Client: My target is a bacterial MoaD/ThiS family protein: MAKEVLVKYFNIIRGITSKSEERIRLNDEAVLSDLLFHLIDIYGQSFEKYIFNDKRELNSYIHLARKGQLNTVSLKQKINNDDEYYLFVAISGG

The starting design is a 66-residue minibinder: MESLFDELIRVIERHESRYAERAEELAERAEARGISAEIIRIFIRMAESNPGSIGDLFEILESFLD

Predicted structure:
Amino acid sequence: MAKEVLVKYFNIIRGITSKSEERIRLNDEAVLSDLLFHLIDIYGQSFEKYIFNDKRELNSYIHLARKGQLNTVSLKQKINNDDEYYLFVAISGG
Amino acid sequence: MESLFDELIRVIERHESRYAERAEELAERAEARGISAEIIRIFIRMAESNPGSIGDLFEILESFLD
């Protein structure tokens, strides 16, 4: 049974996707990193280079949050049907 | 001593004073809901690094508080 989630894009990410939000279908067993890999398949290397560093970790200025989740997400956490995720940028001062 | 929620309000007010009252309201609600310190620190960084995105910050924060 496939799961469907809403992803909202903020900051410069909105420009990369040309969308403010998007519904994504993932398989029943998907974890959060699968969502990111799916987006890379859609948007290509420009998205990938912005989101992940050379070590296949999220760049430090990229943040992902789930609606209603009061603590930070884990890329290994399971996706639930009708989840809403926010992908946004917060750069350290300097 | 200033809390992280007070710090978020101060940073928003410093950059976009027109949002100070809304920032206070949302920060008080966020504190009541127990949003983690780590998430609040991320919001502080967002407000500091890109003041033009404070409207986006409020959109994200409000969705957590529904």
């Amino acid at each position: 049974m496939a799961k469907e989630v809403l992803v909202k894009y903020f900051n410069i990410i909105r420009g990369i996707t040309s969308k403010s939000e998007e519904r994504i279908r993932l398989n029943d067993e998907a974890v959060l990193s699968d969502l990111l890999f799916h987006l890379i398949d859609i948007y290509g290397q420009s998205f990938e280079k912005y989101i992940f560093n050379d070590k296949r970790e999220l760049n430090s200025y990229i943040h992902l949050a789930r609606k209603g989740q009061l603590n930070t997400v884990s890329l290994k956490q399971k996706i639930n049907n009708d989840d809403e995720y926010y992908l946004f940028v917060a750069i350290s001062g300097g | 001593m200033e809390s992280l929620f007070d710090e978020l309000i101060r940073v928003i007010e410093r950059h976009e004073s027109r949002y100070a009252e809304r920032a206070e309201e949302l920060a008080e609600r966020a504190e009541a809901r127990g949003i983690s310190a780590e998430i609040i620190r991320i919001f502080i960084r967002m407000a500091e690094s890109n003041p033009g995105s404070i409207g986006d910050l409020f959109e994200i924060l409000e969705s957590f508080l529904d």

How does it sit?

Consultant: The structures and binding changes here are all computed, not measured. The binder mainly uses its third and fourth helices. Its I42, F43, M46 and I60 gather around target F88, with I60 also reaching F10 and Y86. Binder S36 and I39 lie along the target loop from L70 to T72, and binder D56 forms a salt bridge with target R14.

Client: I'm thinking about I39->K for the binder. Worth it?

Consultant: Probably not; binding is predicted to fall. I39, in helix 3, rests against target L70, N71 and T72, and the lysine mutant has no reliable placement. A charge is probably costly in this sheltered spot. We keep the starting design.

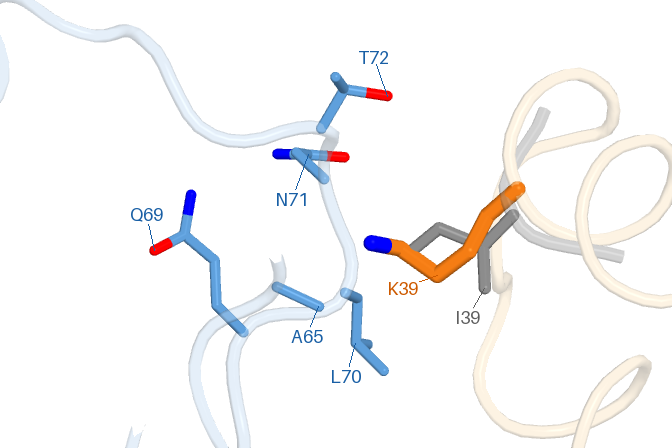
I39->K near target L70, N71 and T72, with the old side chain gray, the new one orange and target residues blue. The close-ups each come from a single predicted structure, whose polar contacts are dashed; the text follows the consensus of the predictions, so the two can differ.

Client: Would I60->V tighten or loosen the grip on the target?

Consultant: Loosen it, the prediction says. I60, in helix 4, touches the target's aromatic F10, Y86 and F88. With valine, the binder's position becomes uncertain. Losing a carbon may leave that patch underfilled, so I60 stays.

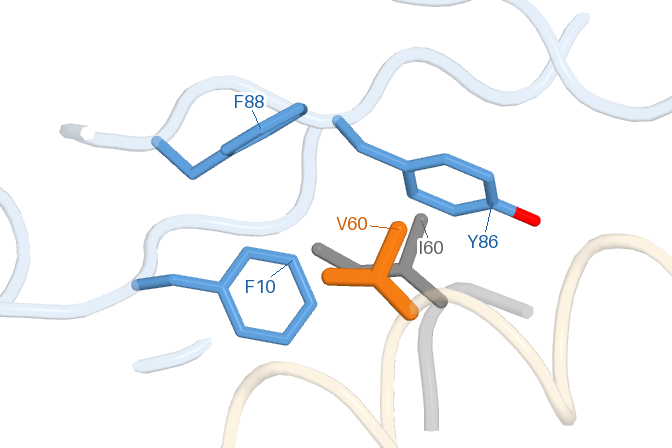
I60->V beside target F10, Y86 and F88.

Client: Describe how the mutant with I35->Y and E38->L binds compared with the best design so far.

Consultant: It is predicted to bind more weakly. The binder's loop residue I35 only grazes target L70, while E38 in helix 3 leans on target T72. No convincing complex emerges, and either mutation could be responsible. Neither is kept.

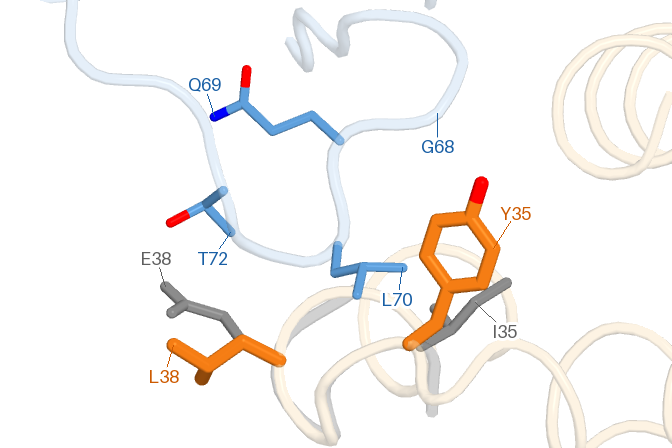
I35->Y and E38->L near target G68, Q69, L70 and T72.

Client: Would you expect E38->G with I42->S to help the binder engage?

Consultant: No, the pair is expected to hinder engagement. E38 meets target T72, and I42, also in helix 3, covers target H63 and F88. The mutant finds no settled position. Serine removes hydrophobic surface and glycine can weaken a helix, but I can't separate their effects. Both are dropped.

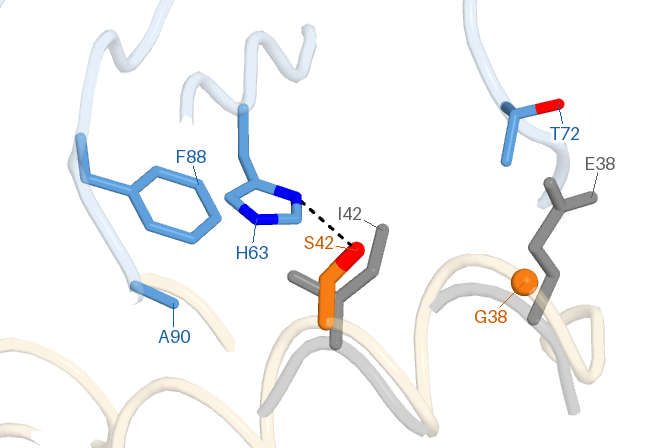
E38->G and I42->S with target H63, T72, F88 and A90.

Client: Would the I42->Y mutant bind more weakly or more strongly?

Consultant: Far more weakly, by prediction. The isoleucine's fit against target H63 and F88 gives way to an arrangement too uncertain to read. I infer that this site suits a medium hydrophobic side chain and has little room for a tyrosine ring. I42 remains.

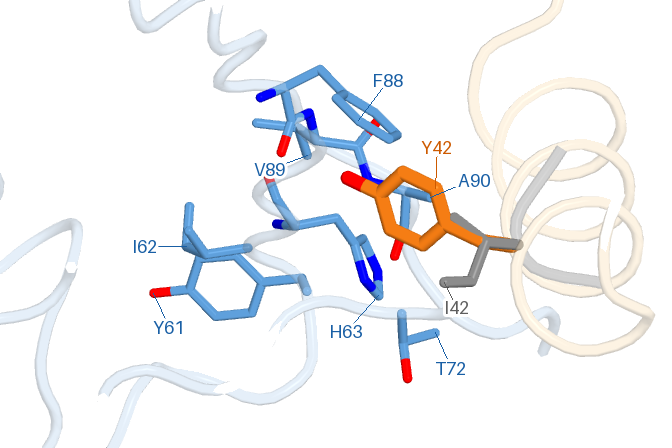
I42->Y laid onto the earlier design's pose, near target H63, T72, F88 and A90.

Client: Is R18->D an improvement over the best design so far?

Consultant: No, predicted binding is on par. Position 18, in binder helix 2, makes no lasting contact with the target as either residue, which probably explains why reversing its charge matters so little. The design is unchanged.

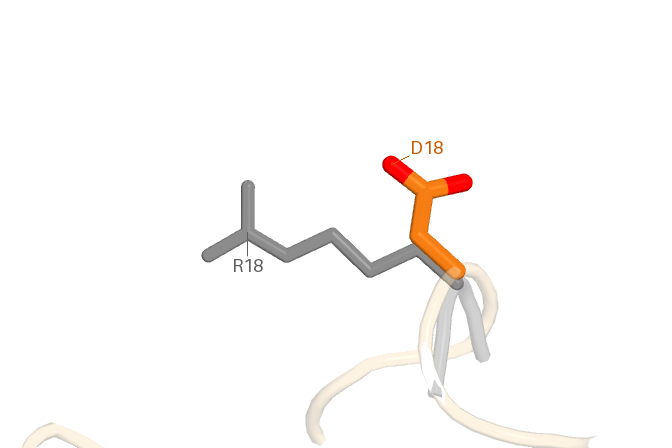
R18->D, with no target residue close enough to draw.

Client: How about R33->K together with I39->F? Worth it?

Consultant: Not for binding; no real change is expected. In helix 2, K33 settles against target L70, which arginine only brushed. F39 keeps the contacts with target L70, N71 and T72 and adds A65, but binder I60 loses touch with target Y86. The gains and loss may cancel. At least in this pairing, position 39 accepts a larger hydrophobe. Neither mutation goes forward.

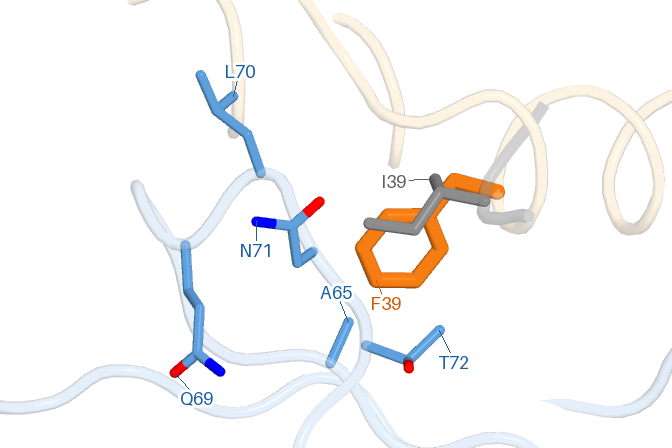
I39->F beside target A65, L70, N71 and T72.

Client: Would S36->W tighten or loosen the grip?

Consultant: Loosen it a great deal, according to the prediction. S36 sits in the loop before helix 3, hydrogen bonding to the backbone of target L70 and touching N71. The tryptophan mutant has no dependable docked position. So large a ring probably can't fit where the backbones come this close. We retain serine.

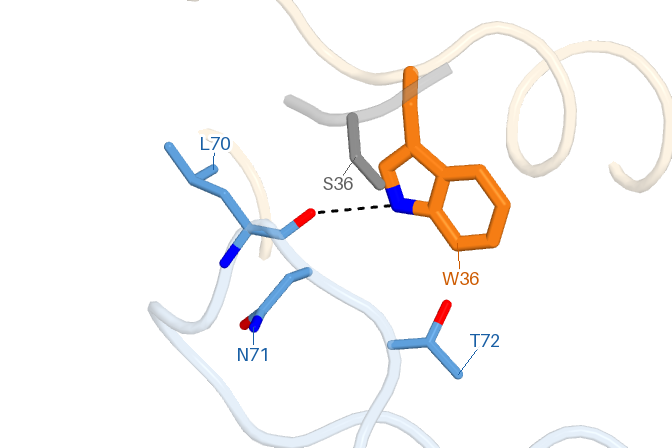
S36->W next to target L70, N71 and T72.

Client: Describe how S36->N compares with the best design so far.

Consultant: Its computed binding is about the same. N36 preserves the backbone-to-backbone hydrogen bond with target L70 and trades serine's other bond there for one to N71. Elsewhere, binder S63 gains a backbone bond to target G68 but loses its bond to Y86, among other shifts. A small polar residue seems adequate, and S36 stays.

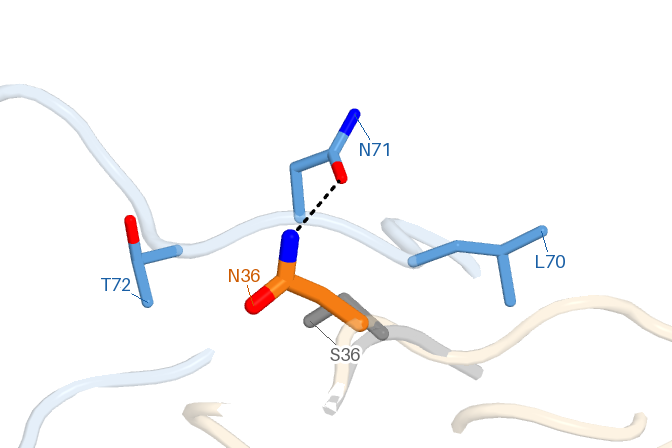
S36->N next to target L70, N71 and T72.

Client: Would you expect S63->R to help engagement?

Consultant: Yes, it is predicted to help. S63, in helix 4, hydrogen bonds to target Y86. Arginine gives up that bond but still lies against the ring, and it reaches target E84 to form a salt bridge. That plausibly outweighs the nearby positive charge of target K8. Binder D66 also pairs with target K67 and binder S53 bonds to target N11, while binder M46 and S49 lose their links to target A90 and I91. This becomes the best design so far.

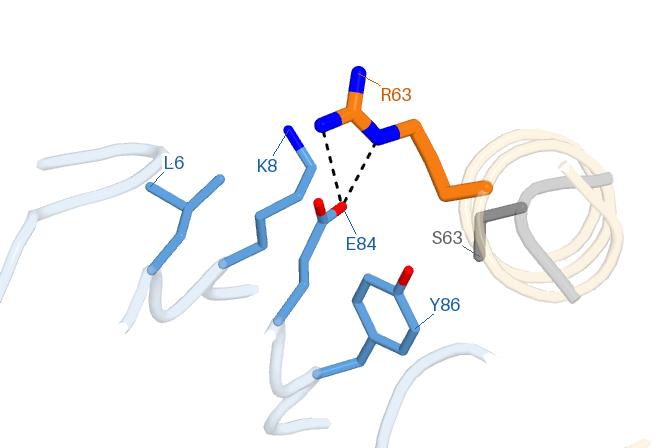
S63->R among target K8, E84 and Y86.

Client: Would D66->A on that design bind more weakly or more strongly?

Consultant: Probably neither; the predictions are roughly equal. D66, the binder's last residue, has that salt bridge to target K67, which alanine hardly reaches. An exposed ion pair at a flexible chain end may be worth little. D66 stays.

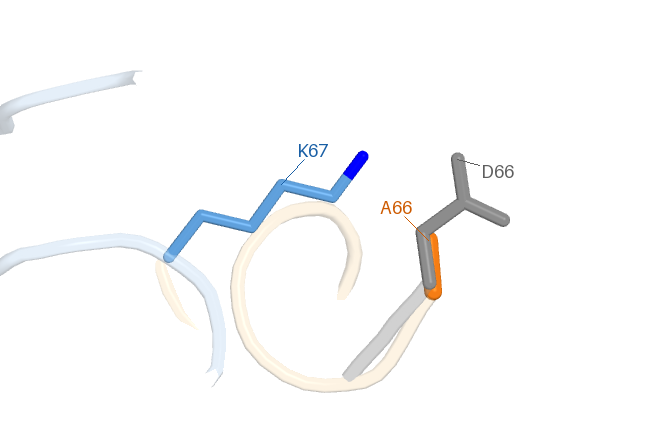
D66->A beside target K67.

Client: Is F64->V an improvement?

Consultant: Yes, a predicted improvement. In the current design, F64 in helix 4 contacts target A65, R66, Q69 and Y86. Valine instead touches L70, and its backbone hydrogen bonds with that of target G68. The smaller side chain may let the helix end nestle against this loop. Binder I35 and F43 gain contact with target L70 and F88, and S49 recovers its bond to I91, though binder R45 and S53 ease away from target S92 and N11. V64 is carried forward alongside R63.

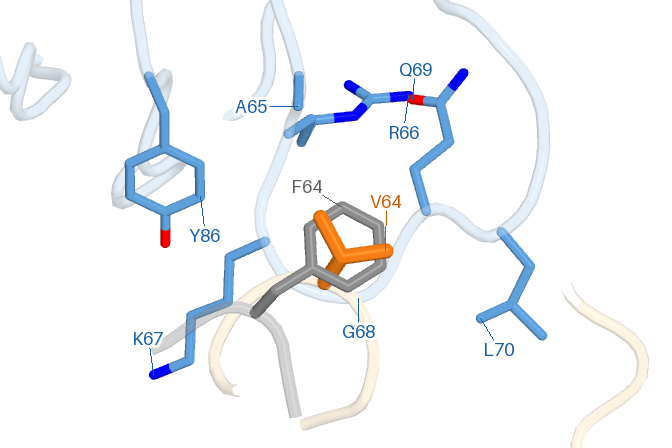
F64->V near target A65, G68, L70 and Y86.

Client: I'm considering E38->R. Worth it?

Consultant: Not for binding, which is expected to hold steady. E38 now hydrogen bonds to target T72 as well as touching it. Arginine keeps only the touch, suggesting that neither the bond nor the negative charge is essential. We stay with E38.

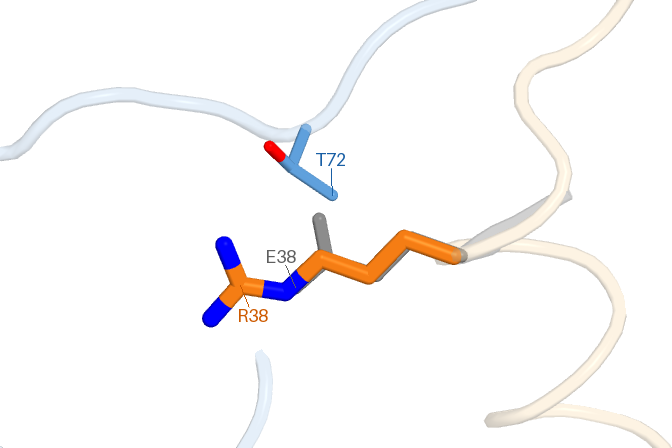
E38->R beside target T72.

Client: Would R45->Y tighten or loosen the grip?

Consultant: Loosen it sharply, in the modelling. R45, in helix 3, only skims target A90, I91 and S92, yet the tyrosine mutant can't be placed with confidence. Such light contacts don't explain so large a loss, though a rigid ring might crowd the target's tail. R45 stays.

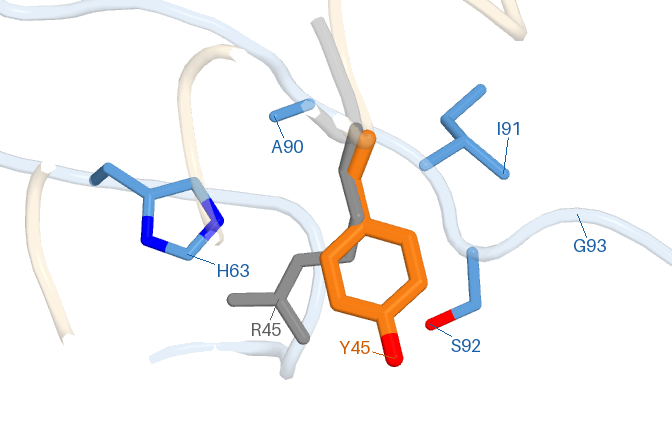
R45->Y laid onto the earlier design's pose, near target H63, A90, I91 and S92.

Client: Describe how the mutant with I39->L and S49->G binds compared with the best design so far.

Consultant: It is predicted to bind more tightly. L39 keeps contact with target N71 and T72 but lets go of L70. Farther along helix 3, S49 touches target I91 and hydrogen bonds to its backbone, whereas G49 makes a direct backbone-to-backbone bond. Glycine may allow a closer approach, and leucine generally suits a helix, but neither can be credited alone. Both are carried forward.

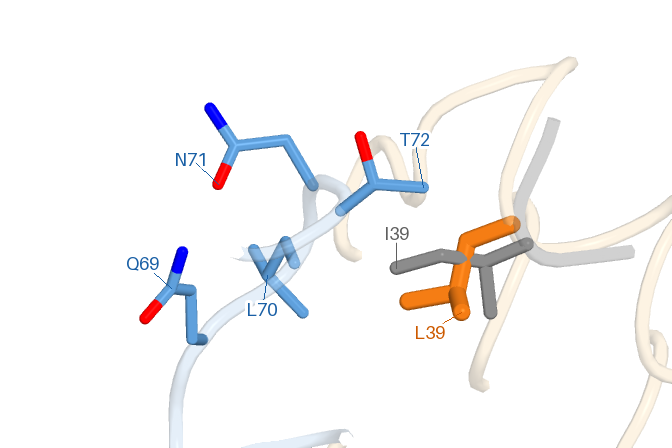
I39->L beside target Q69, L70, N71 and T72.

Client: Would you expect I35->L to help engagement?

Consultant: No, predicted engagement seems unaffected. In the binder's loop, either residue rests against target L70. They are equally sized hydrophobes, and the different branching apparently matters little here. I35 stays.

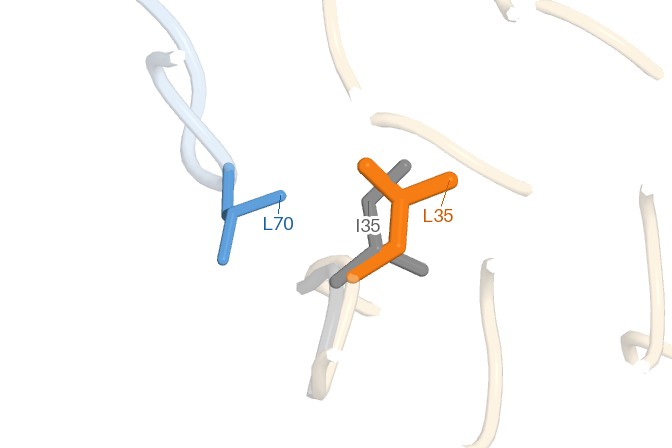
I35->L beside target L70.

Client: So which design is best overall?

Consultant: The one combining S63->R, F64->V, I39->L and S49->G. It is predicted to bind far better than the start, with a confidently modelled interface. Its sequence is: MESLFDELIRVIERHESRYAERAEELAERAEARGISAELIRIFIRMAEGNPGSIGDLFEILERVLD

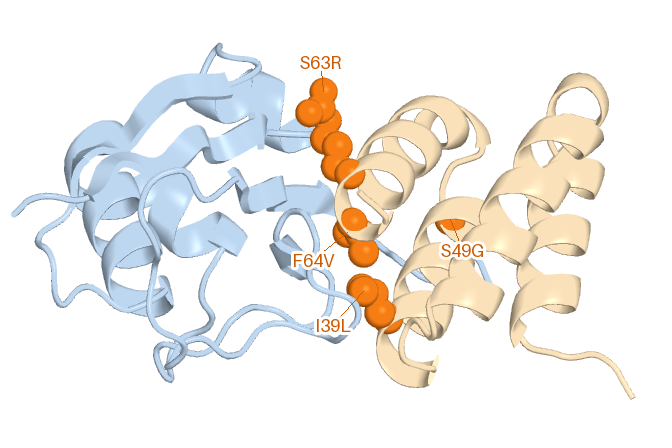
The final complex, with the target pale blue, the binder pale orange and side chains that differ from the start as orange spheres.

Client: What does this target want from a binder?

Consultant: The predictions favor a closely fitted hydrophobic center. Binder I42, F43, M46 and I60 cover target F88 and neighboring H63, F10 and Y86. Isoleucine is preferred to tyrosine at 42 and to valine at 60.

Along the target's G68 to T72 loop, they favor a small polar residue at binder position 36, a hydrophobe at 39 and valine over phenylalanine at 64, with backbone hydrogen bonds to target L70 and G68. At the target's tail, binder G49 bonds to the I91 backbone, though its predicted benefit is seen only together with L39.

Around the rim, they favor arginine at binder 63, reaching target E84, while binder D56 and E59 pair with target R14 and K8. Binder positions 18, 38 and 66 tolerate a change or loss of charge. The things to avoid are lysine at 39, a shorter side chain at 60 and, above all, the bulky rings of tryptophan at 36 and tyrosine at 42 or 45.